The binder covers a largely nonpolar surface on a winged helix-turn-helix DNA-binding protein from Natrialbaceae. This surface takes in the target's N-terminal loop, the helices that follow it, and a strand and loop near the C-terminus.

Target sequence: MTPVPDQLYDLPPSGKLVLKVLSVDGAMTQSQLAAETRLSKRTVRYALDALRDAGVLHERVYFRDARKSLYSVSDPLLTDESAAADD

Starting minibinder, 70 residues: SEEEIEEIFNNFDSGWDGVVELVRKLVKKAKKKGLSKKKIKLITNLAFRLGFSDNPKDKEKVKKFIKKIL

Modelled complex:
């Protein structure tokens, strides 16, 4: 059984905000999330950890800068709208 | 049925708990139809986007995708 995790009801407010932004705006780096949410980078990391623990976070290396990660709500292999707009 | 899906689209409460309930209902229908784990993850993502988007055109696109999968 793979129901929506109960942990989603108990996310900290920062986790809820980050999930909302990722759901609507698509994949982002930590710096982009901090800018979009107006949260500190430390708070964004806390939120991302909560989402990871709830099982709704996907993370991969950011291809433009391997020191950074790109975060999204779902595995990119499953989205039709992969943001392949590269130019 | 499409009528049931439309009712789900039209009756969720805004706010966090309402969106989570929307996602729960759509995932339940996907499981009842025997959809693969990959399709259930896609439904989950689309349902969150539907619930949180403020853009009516985006919502309509997402609803169409959900109906196509379910």
């Amino acid at each position: 059984m793979t129901p929506v995790p109960d942990q989603l009801y108990d996310l900290p407010p920062s986790g809820k905000l980050v999930l909302k932004v990722l759901s609507v705006d698509g994949a982002m780096t930590q710096s982009q999330l901090a800018a979009e949410t107006r949260l500190s980078k430390r708070t964004v990391r806390y939120a991302l950890d909560a989402l990871r623990d709830a099982g709704v976070l996907h993370e991969r290396v950011y291809f433009r800068d391997a020191r950074k990660s790109l975060y999204s709500v779902s595995d990119p292999l499953l989205t039709d709208e992969s943001a392949a707009a590269d130019d | 049925s499409e009528e049931e899906i439309e009712e789900i689209f039209n009756n969720f409460d805004s706010g966090w708990d309402g969106v989570v309930e929307l996602v729960r209902k759509l995932v339940k229908k996907a499981k009842k139809k025997g959809l693969s784990k990959k399709k259930i993850k896609l439904i989950t993502n689309l349902a969150f986007r539907l619930g949180f988007s403020d853009n009516p055109k985006d919502k309509e696109k997402v609803k169409k995708f959900i109906k196509k999968i379910l």

From binder helix 2, Trp16, Val20, Val23 and Arg24 reach the target between Val4 and Leu19. From helix 3, Lys41, Phe48 and Phe52 rest on the target's Leu78, Leu19 and Lys20, respectively. All structures and outcomes here are computed, so real binding may differ. Each variant is made from the template, meaning the best design so far, and mutations always refer to the binder.

## Variant 1: Phe52Tyr

Binder Phe52, in helix 3, lies against target Lys20. Can Phe52Tyr be regarded as beneficial for engaging the target?

No, it is predicted to be highly detrimental, and the binder has no reliable placement. Tyrosine adds only a hydroxyl, which suggests that this site tolerates extra polarity or length poorly.

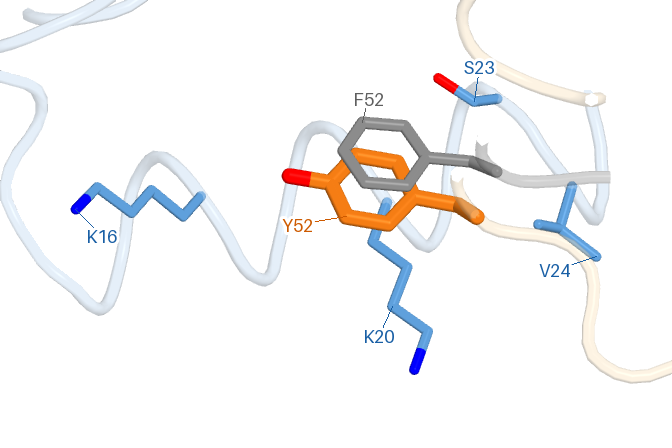
Phe52Tyr, with the old side chain in gray, the new one in orange, and target Lys16, Lys20, Ser23 and Val24 in blue. In every panel, a dashed line is a polar contact in that particular model; the text follows the consensus of the predictions, so the two can differ.

## Variant 2: Val23Leu, Arg49Phe, Phe52Ile

Binder Val23, in helix 2, contacts target Val4. In helix 3, Arg49 grazes target Ser23 and Val24, and Phe52 meets target Lys20. What happens to binding with Val23Leu, Arg49Phe and Phe52Ile?

It likely drops sharply, and no dependable complex emerges. Branched isoleucine may be a poor substitute for a flat ring, but any of the three mutations could be responsible.

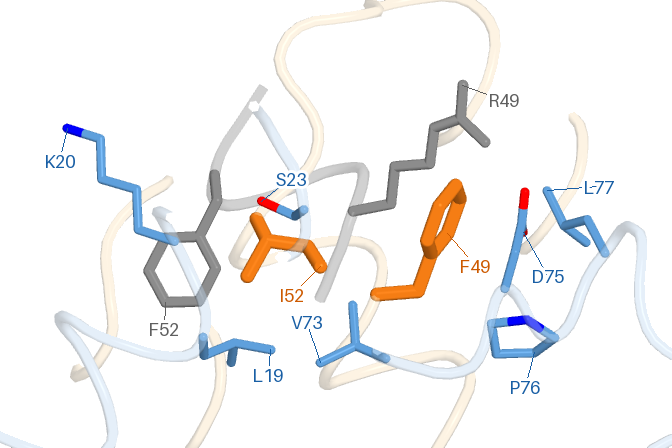
Phe52Ile and Arg49Phe, with target residues including Leu19, Lys20, Ser23 and Val73.

## Variant 3: Phe48Tyr, Arg49Lys, Phe65Tyr

Binder Phe48 sits on target Leu19, its neighbor Arg49 skims the target, and Phe65 in helix 4 makes no lasting contact. What consequence do Phe48Tyr, Arg49Lys and Phe65Tyr have for binding?

Predicted binding becomes weaker. The new residues keep the same partners, yet the binder shifts. A hydroxyl near the target's nonpolar Leu19 may be unwelcome, although the contacts alone do not explain the loss.

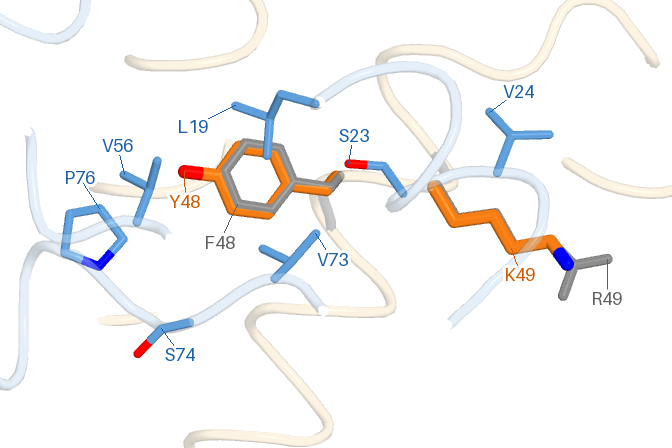
Phe48Tyr and Arg49Lys near target Leu19, Ser23 and Val24, with the old binder overlaid on the new pose.

## Variant 4: Phe52Asp

The ring of binder Phe52 leans on target Lys20. Is Phe52Asp beneficial for engagement?

No, it is expected to do severe harm, leaving the binder's position uncertain. Aspartate could in principle pair with lysine, so the result suggests that nonpolar contact with the lysine's hydrocarbon stem matters more than matching its charge.

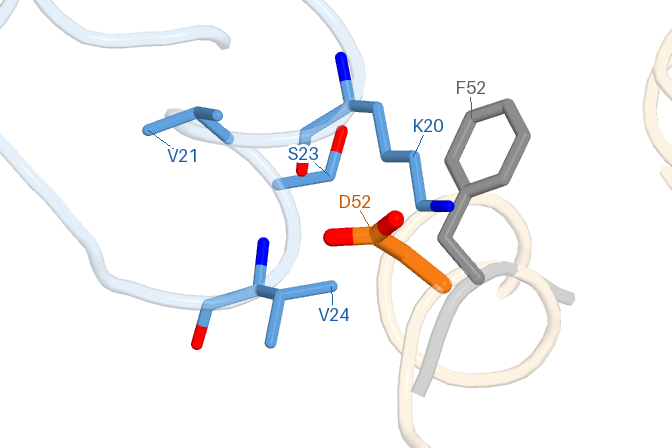
Phe52Asp, overlaid on the earlier design's pose, with target Lys20, Val21, Ser23 and Val24.

## Variant 5: Val27Ile, Leu42Lys, Phe48Met

Binder Val27, in helix 2, brushes target Val4. In helix 3, Leu42 has no regular partner and Phe48 covers target Leu19. How does binding respond to Val27Ile, Leu42Lys and Phe48Met?

It likely goes down. Ile27 reaches target Thr2 and Pro5, Lys42 just meets target Asp75, and Met48 contacts target Leu8, Leu19 and Val56. The binder moves, bringing its Val20 and Arg24 onto target Pro5 and taking its Val23 off target Val4. The new contacts apparently do not make up for the altered fit.

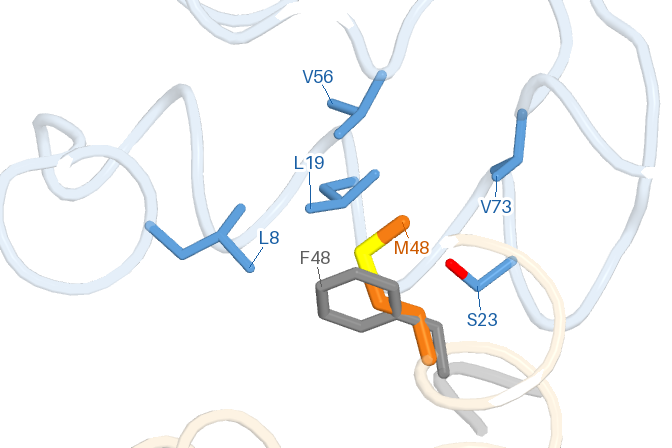
Phe48Met with target Leu8, Leu19, Ser23, Val56 and Val73.

## Variant 6: Trp16Phe, Val20Phe, Arg49Lys

Binder Trp16 hydrogen-bonds to the backbone of target Leu8 and nestles against target Leu11, Lys16 and Leu19. Binder Val20 meets target Tyr9, while Arg49 makes only glancing contact. What do Trp16Phe, Val20Phe and Arg49Lys do to binding?

Modelled binding weakens. Phe16 keeps only target Lys16, Phe20 lies on target Val4, Leu8 and Leu19, and Lys49 stays peripheral. As the binder shifts, its Phe52 gains target Ser23 but its Arg24 loses a salt bridge to target Asp6. Bulk at position 20 may displace helix 2, though this variant does not isolate it.

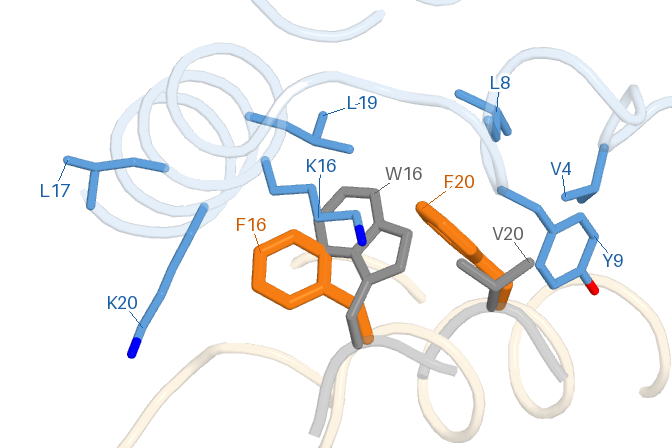
Trp16Phe and Val20Phe, with target residues including Val4, Leu8, Tyr9, Lys16 and Leu19.

## Variant 7: Trp16Glu, Lys38Val, Phe65Gln

Binder Trp16 covers target Leu11, Lys16 and Leu19, Lys38 in helix 3 grazes target Leu78, and Phe65 has no consistent target partner. Can Trp16Glu, Lys38Val and Phe65Gln be considered beneficial?

No, they are predicted to be very damaging, and no clear binding arrangement remains. A plausible cause is the cost of placing charged glutamate among leucines, although the other mutations may contribute.

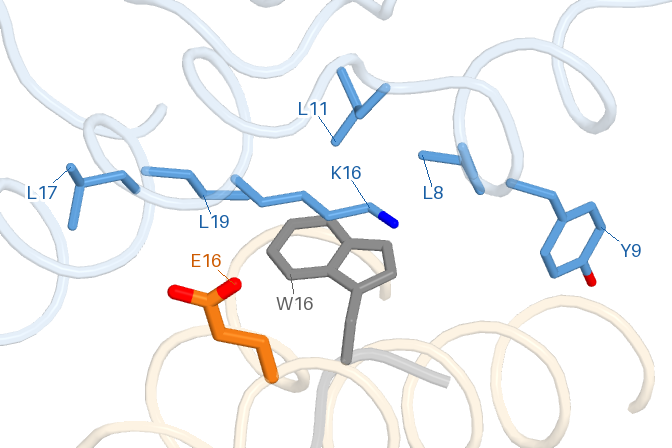
Trp16Glu, with target residues including Leu8, Leu11, Lys16 and Leu19.

## Variant 8: Ser53Pro

Binder Ser53, in the loop after helix 3, lightly touches target Val24. What happens to binding in the Ser53Pro variant?

It likely falls steeply, with no trustworthy placement of the binder. So faint a contact does not explain this. Proline restricts the backbone and lacks an amide hydrogen, so it may distort the helix end that holds binder Phe52.

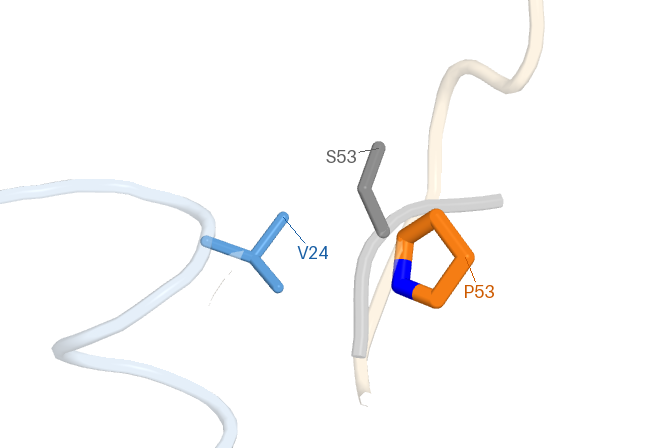
Ser53Pro, overlaid on the earlier design's pose, with target Val24.

## Variant 9: Arg49Ser

Binder Arg49 only skims target Ser23 and Val24. What consequence does Arg49Ser have for binding?

Binding is predicted to become much weaker, and the complex is no longer well defined. The contacts offer little explanation. Serine may destabilize helix 3, or a long, positive side chain may help attract this acidic target.

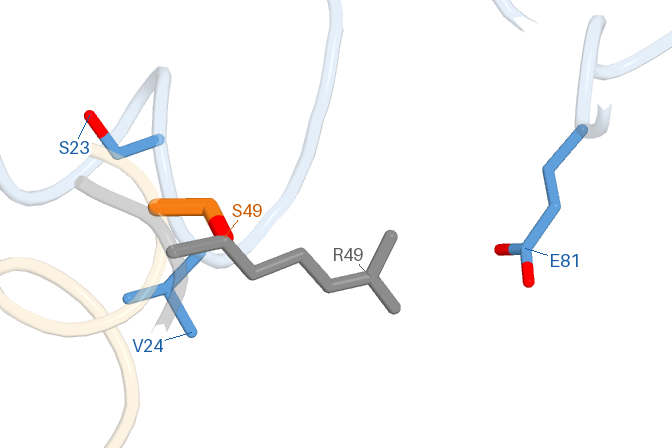
Arg49Ser, overlaid on the earlier design's pose, with target Ser23, Val24 and Glu81.

## Variant 10: Trp16Thr

Binder Trp16 spans target Leu11, Lys16 and Leu19 and bonds to the backbone of target Leu8. Does Trp16Thr benefit engagement?

No, its computed effect is detrimental. Thr16 retains only target Lys16, and the binder slides so that its Phe52 picks up target Leu19 and Ser23. Threonine is probably too small to cover the leucines.

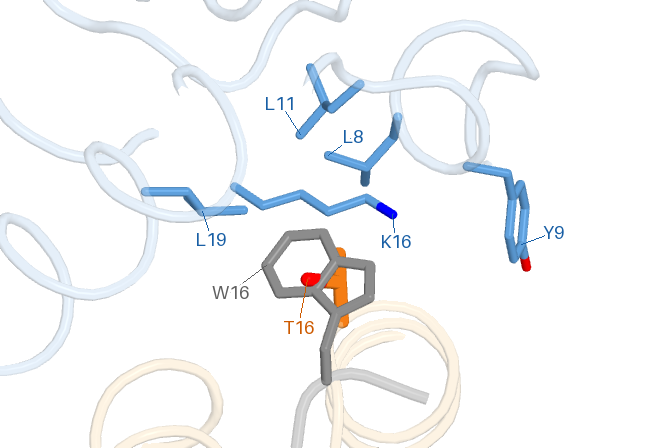
Trp16Thr with target Leu8, Tyr9, Leu11, Lys16 and Leu19.

## Variant 11: Arg24Phe, Phe48Leu, Phe65His

Binder Arg24 forms a salt bridge with target Asp6 and a hydrogen bond with target Tyr9. Binder Phe48 contacts target Leu19, and Phe65 lacks a stable contact. What happens to binding with Arg24Phe, Phe48Leu and Phe65His?

It likely declines. Phe24 rests on target Pro5 and Leu48 on target Leu19 and Val73, while His65 finds no partner. In the shifted binder, Trp16 presses on target Leu8 and Val23 leaves target Val4. Losing arginine's polar links is a reasonable but unproven cause.

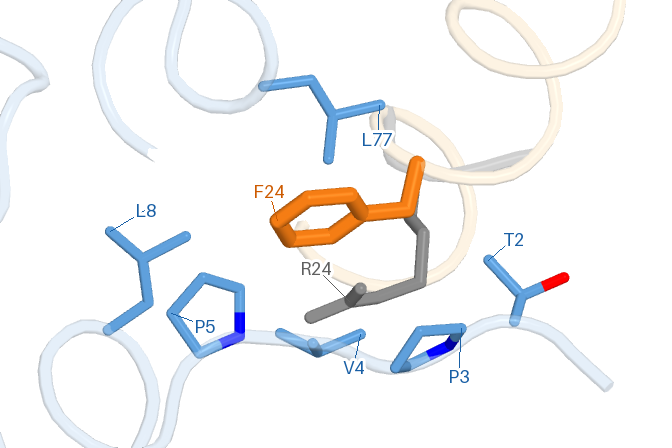
Arg24Phe near target Pro3, Val4, Pro5 and Leu8, with the old binder overlaid on the new pose.

## Variant 12: Glu21Phe, Asn45Thr, Phe48His

Binder Glu21, in helix 2, brushes target Tyr9. In helix 3, Asn45 grazes target Val73 and Ser74, and Phe48 sits on target Leu19. How do Glu21Phe, Asn45Thr and Phe48His affect binding?

Expected binding becomes far weaker, and the binder cannot be placed with any certainty. Polar histidine may suit the target's leucine poorly, and the other mutations alter potential hydrogen-bonding groups, but these effects cannot be separated.

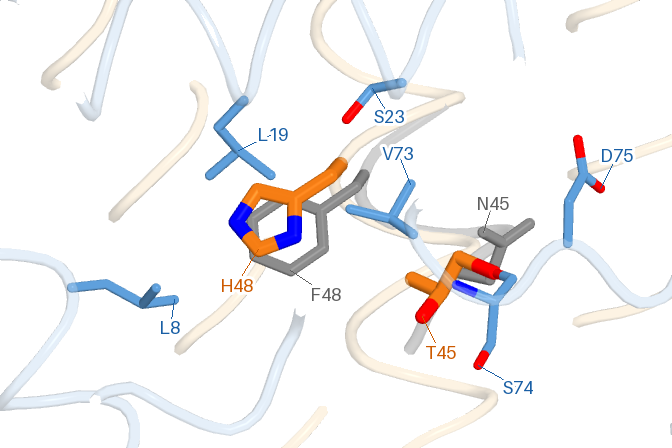
Phe48His and Asn45Thr, with target residues including Leu19, Val73 and Ser74.

## Variant 13: Leu42Lys, Phe48Tyr, Phe65Tyr

Of binder Leu42, Phe48 and Phe65, only Phe48 holds a steady contact, with target Leu19. Can Leu42Lys, Phe48Tyr and Phe65Tyr be regarded as beneficial?

No, they are predicted to be detrimental. Tyr48 moves to target Val73, Lys42 and Tyr65 remain unengaged, and the displaced binder loses the salt bridge from its Arg24 to target Asp6. The hydroxyl at position 48 is again a suspect, though Phe65Tyr accompanies it both times.

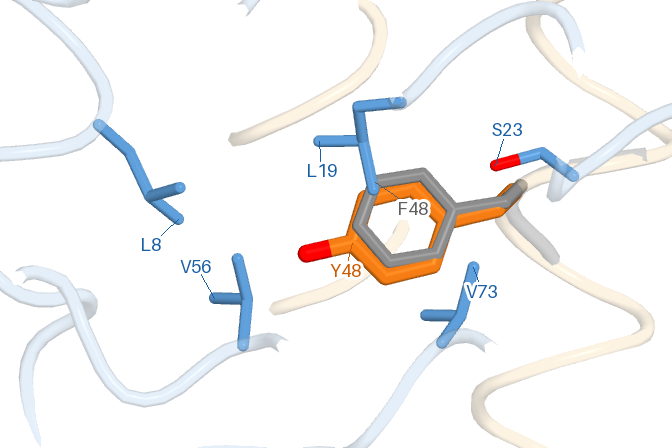
Phe48Tyr near target Leu8, Leu19, Val56 and Val73, with the old binder overlaid on the new pose.

## Variant 14: Lys38Leu

Binder Lys38 makes marginal contact with target Leu78. What happens to binding in the Lys38Leu variant?

It likely stays put, so the starting design remains the template. Leu38 has no persistent contact, while binder Asn45 gains a hydrogen bond to the backbone of target Ser74. Position 38 seems to contribute little.

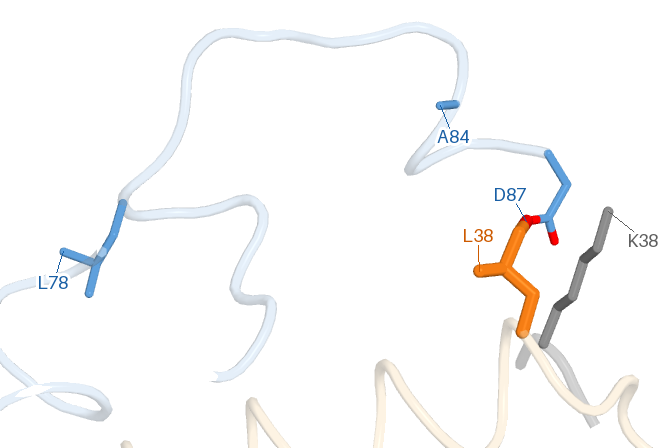
Lys38Leu with target Leu78, Ala84 and Asp87.

## Variant 15: Trp16Phe

Binder Trp16 lies against target Leu11, Lys16 and Leu19 and donates a hydrogen bond to the backbone of target Leu8. What consequence does Trp16Phe alone have for binding?

Predicted binding becomes stronger, and this variant becomes the template. Phe16 fits against target Leu8, Lys16 and Leu19, and binder Thr44 gains contact with target Pro3. The hydrogen bond appears dispensable when a compact aromatic ring covers the patch. The loss in variant 6 therefore probably arises from the accompanying mutations, most plausibly Val20Phe.

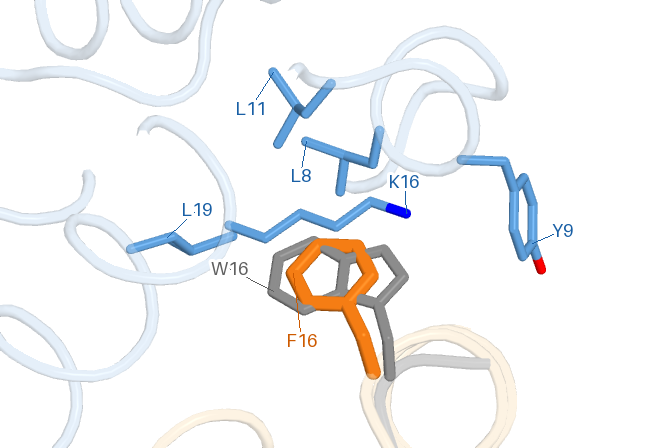
Trp16Phe with target Leu8, Tyr9, Leu11, Lys16 and Leu19.

## Variant 16: Lys31Gln, Lys57Glu, Phe65Lys

Binder Lys31, in helix 2, skims target Thr2 and Pro3, while Lys57 and Phe65 in helix 4 have no firm target contact. Are Lys31Gln, Lys57Glu and Phe65Lys beneficial for engagement?

Yes, together they are predicted to help, and all three join Phe16 in the template. Gln31 grazes target Met1 and Pro3, and Glu57 and Lys65 stay out of the interface. Binder Lys41 gains a backbone hydrogen bond with target Ser74, and binder Thr44 trades target Pro3 for Ser74. The mutated residues' own contacts do not explain the gain, which may be indirect.

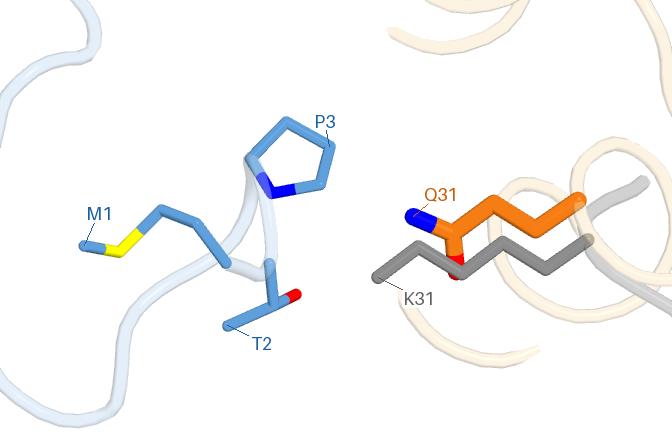
Lys31Gln with target Met1, Thr2 and Pro3.

## Variant 17: Glu21Leu, Val23Trp, Ile40Phe

In this template, binder Glu21 hydrogen-bonds to target Tyr9, Val23 rests on target Val4, and Ile40 in helix 3 brushes target Pro3. What happens to binding with Glu21Leu, Val23Trp and Ile40Phe?

It likely goes down, and the template is unchanged. Leu21 only grazes target Tyr9, Trp23 meets target Leu8, and Phe40 has no lasting partner. Binder Arg24 loses its packing and backbone hydrogen bond with target Val4, and binder Val27 leaves target Pro3. Tryptophan may crowd the target's N-terminal loop, and losing glutamate's hydrogen bond may add to the cost.

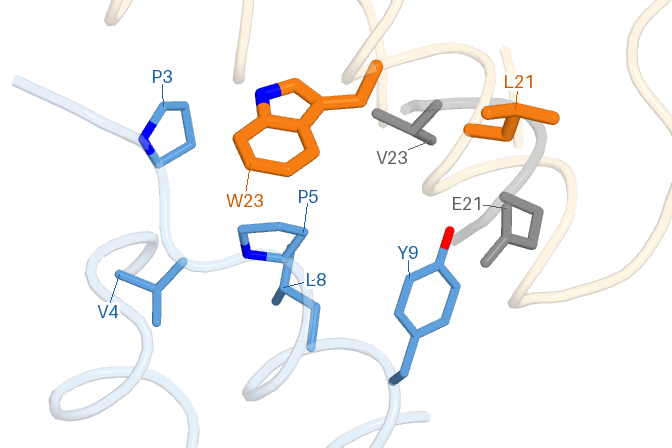
Val23Trp and Glu21Leu with target Pro3, Val4, Pro5, Leu8 and Tyr9.

## The final design and what the target favors

The best design is variant 16, which carries Trp16Phe, Lys31Gln, Lys57Glu and Phe65Lys. It is predicted to bind far better than the start, with a confidently modelled interface.

Final sequence: SEEEIEEIFNNFDSGFDGVVELVRKLVKKAQKKGLSKKKIKLITNLAFRLGFSDNPEDKEKVKKKIKKIL

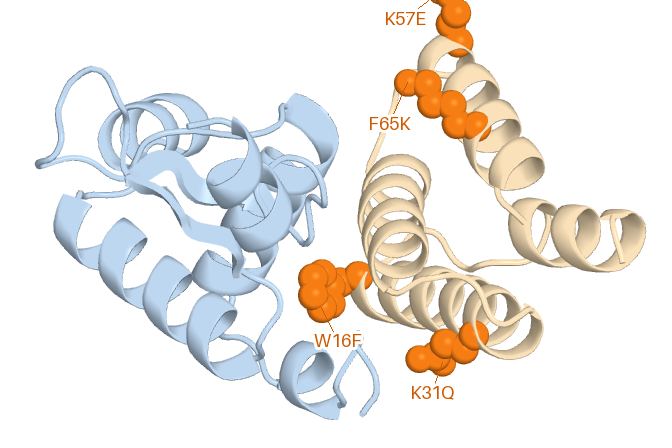
The whole final complex, with the target in pale blue, the binder in pale orange, and side chains that differ from the start as orange spheres.

The predictions favor phenylalanine at binder positions 16, 48 and 52. These rings surround target Leu19 and extend to target Leu11, Lys16, Lys20 and Val73. Valines at binder positions 20, 23 and 27 suit target Pro3, Val4, Leu8 and Tyr9. Enlarging them fares worse, though only combined mutations test this.

Around that nonpolar center, the favored design has polar side chains: Glu21 bonds to target Tyr9, Arg24 to target Asp6 and the Val4 backbone, and Asn45 to the backbone of target Val73. Binder Asp17 also rests on target Tyr9, while binder Lys41, Leu42 and Thr44 cover the target loop at Ser74 and Pro76.

The predictions argue against small or charged residues at binder position 16, polar groups at 52 and probably 48, serine at 49 and proline at 53. They favor a snug aromatic center and modest side chains against the target's N-terminal loop, with the end of binder helix 3 left intact.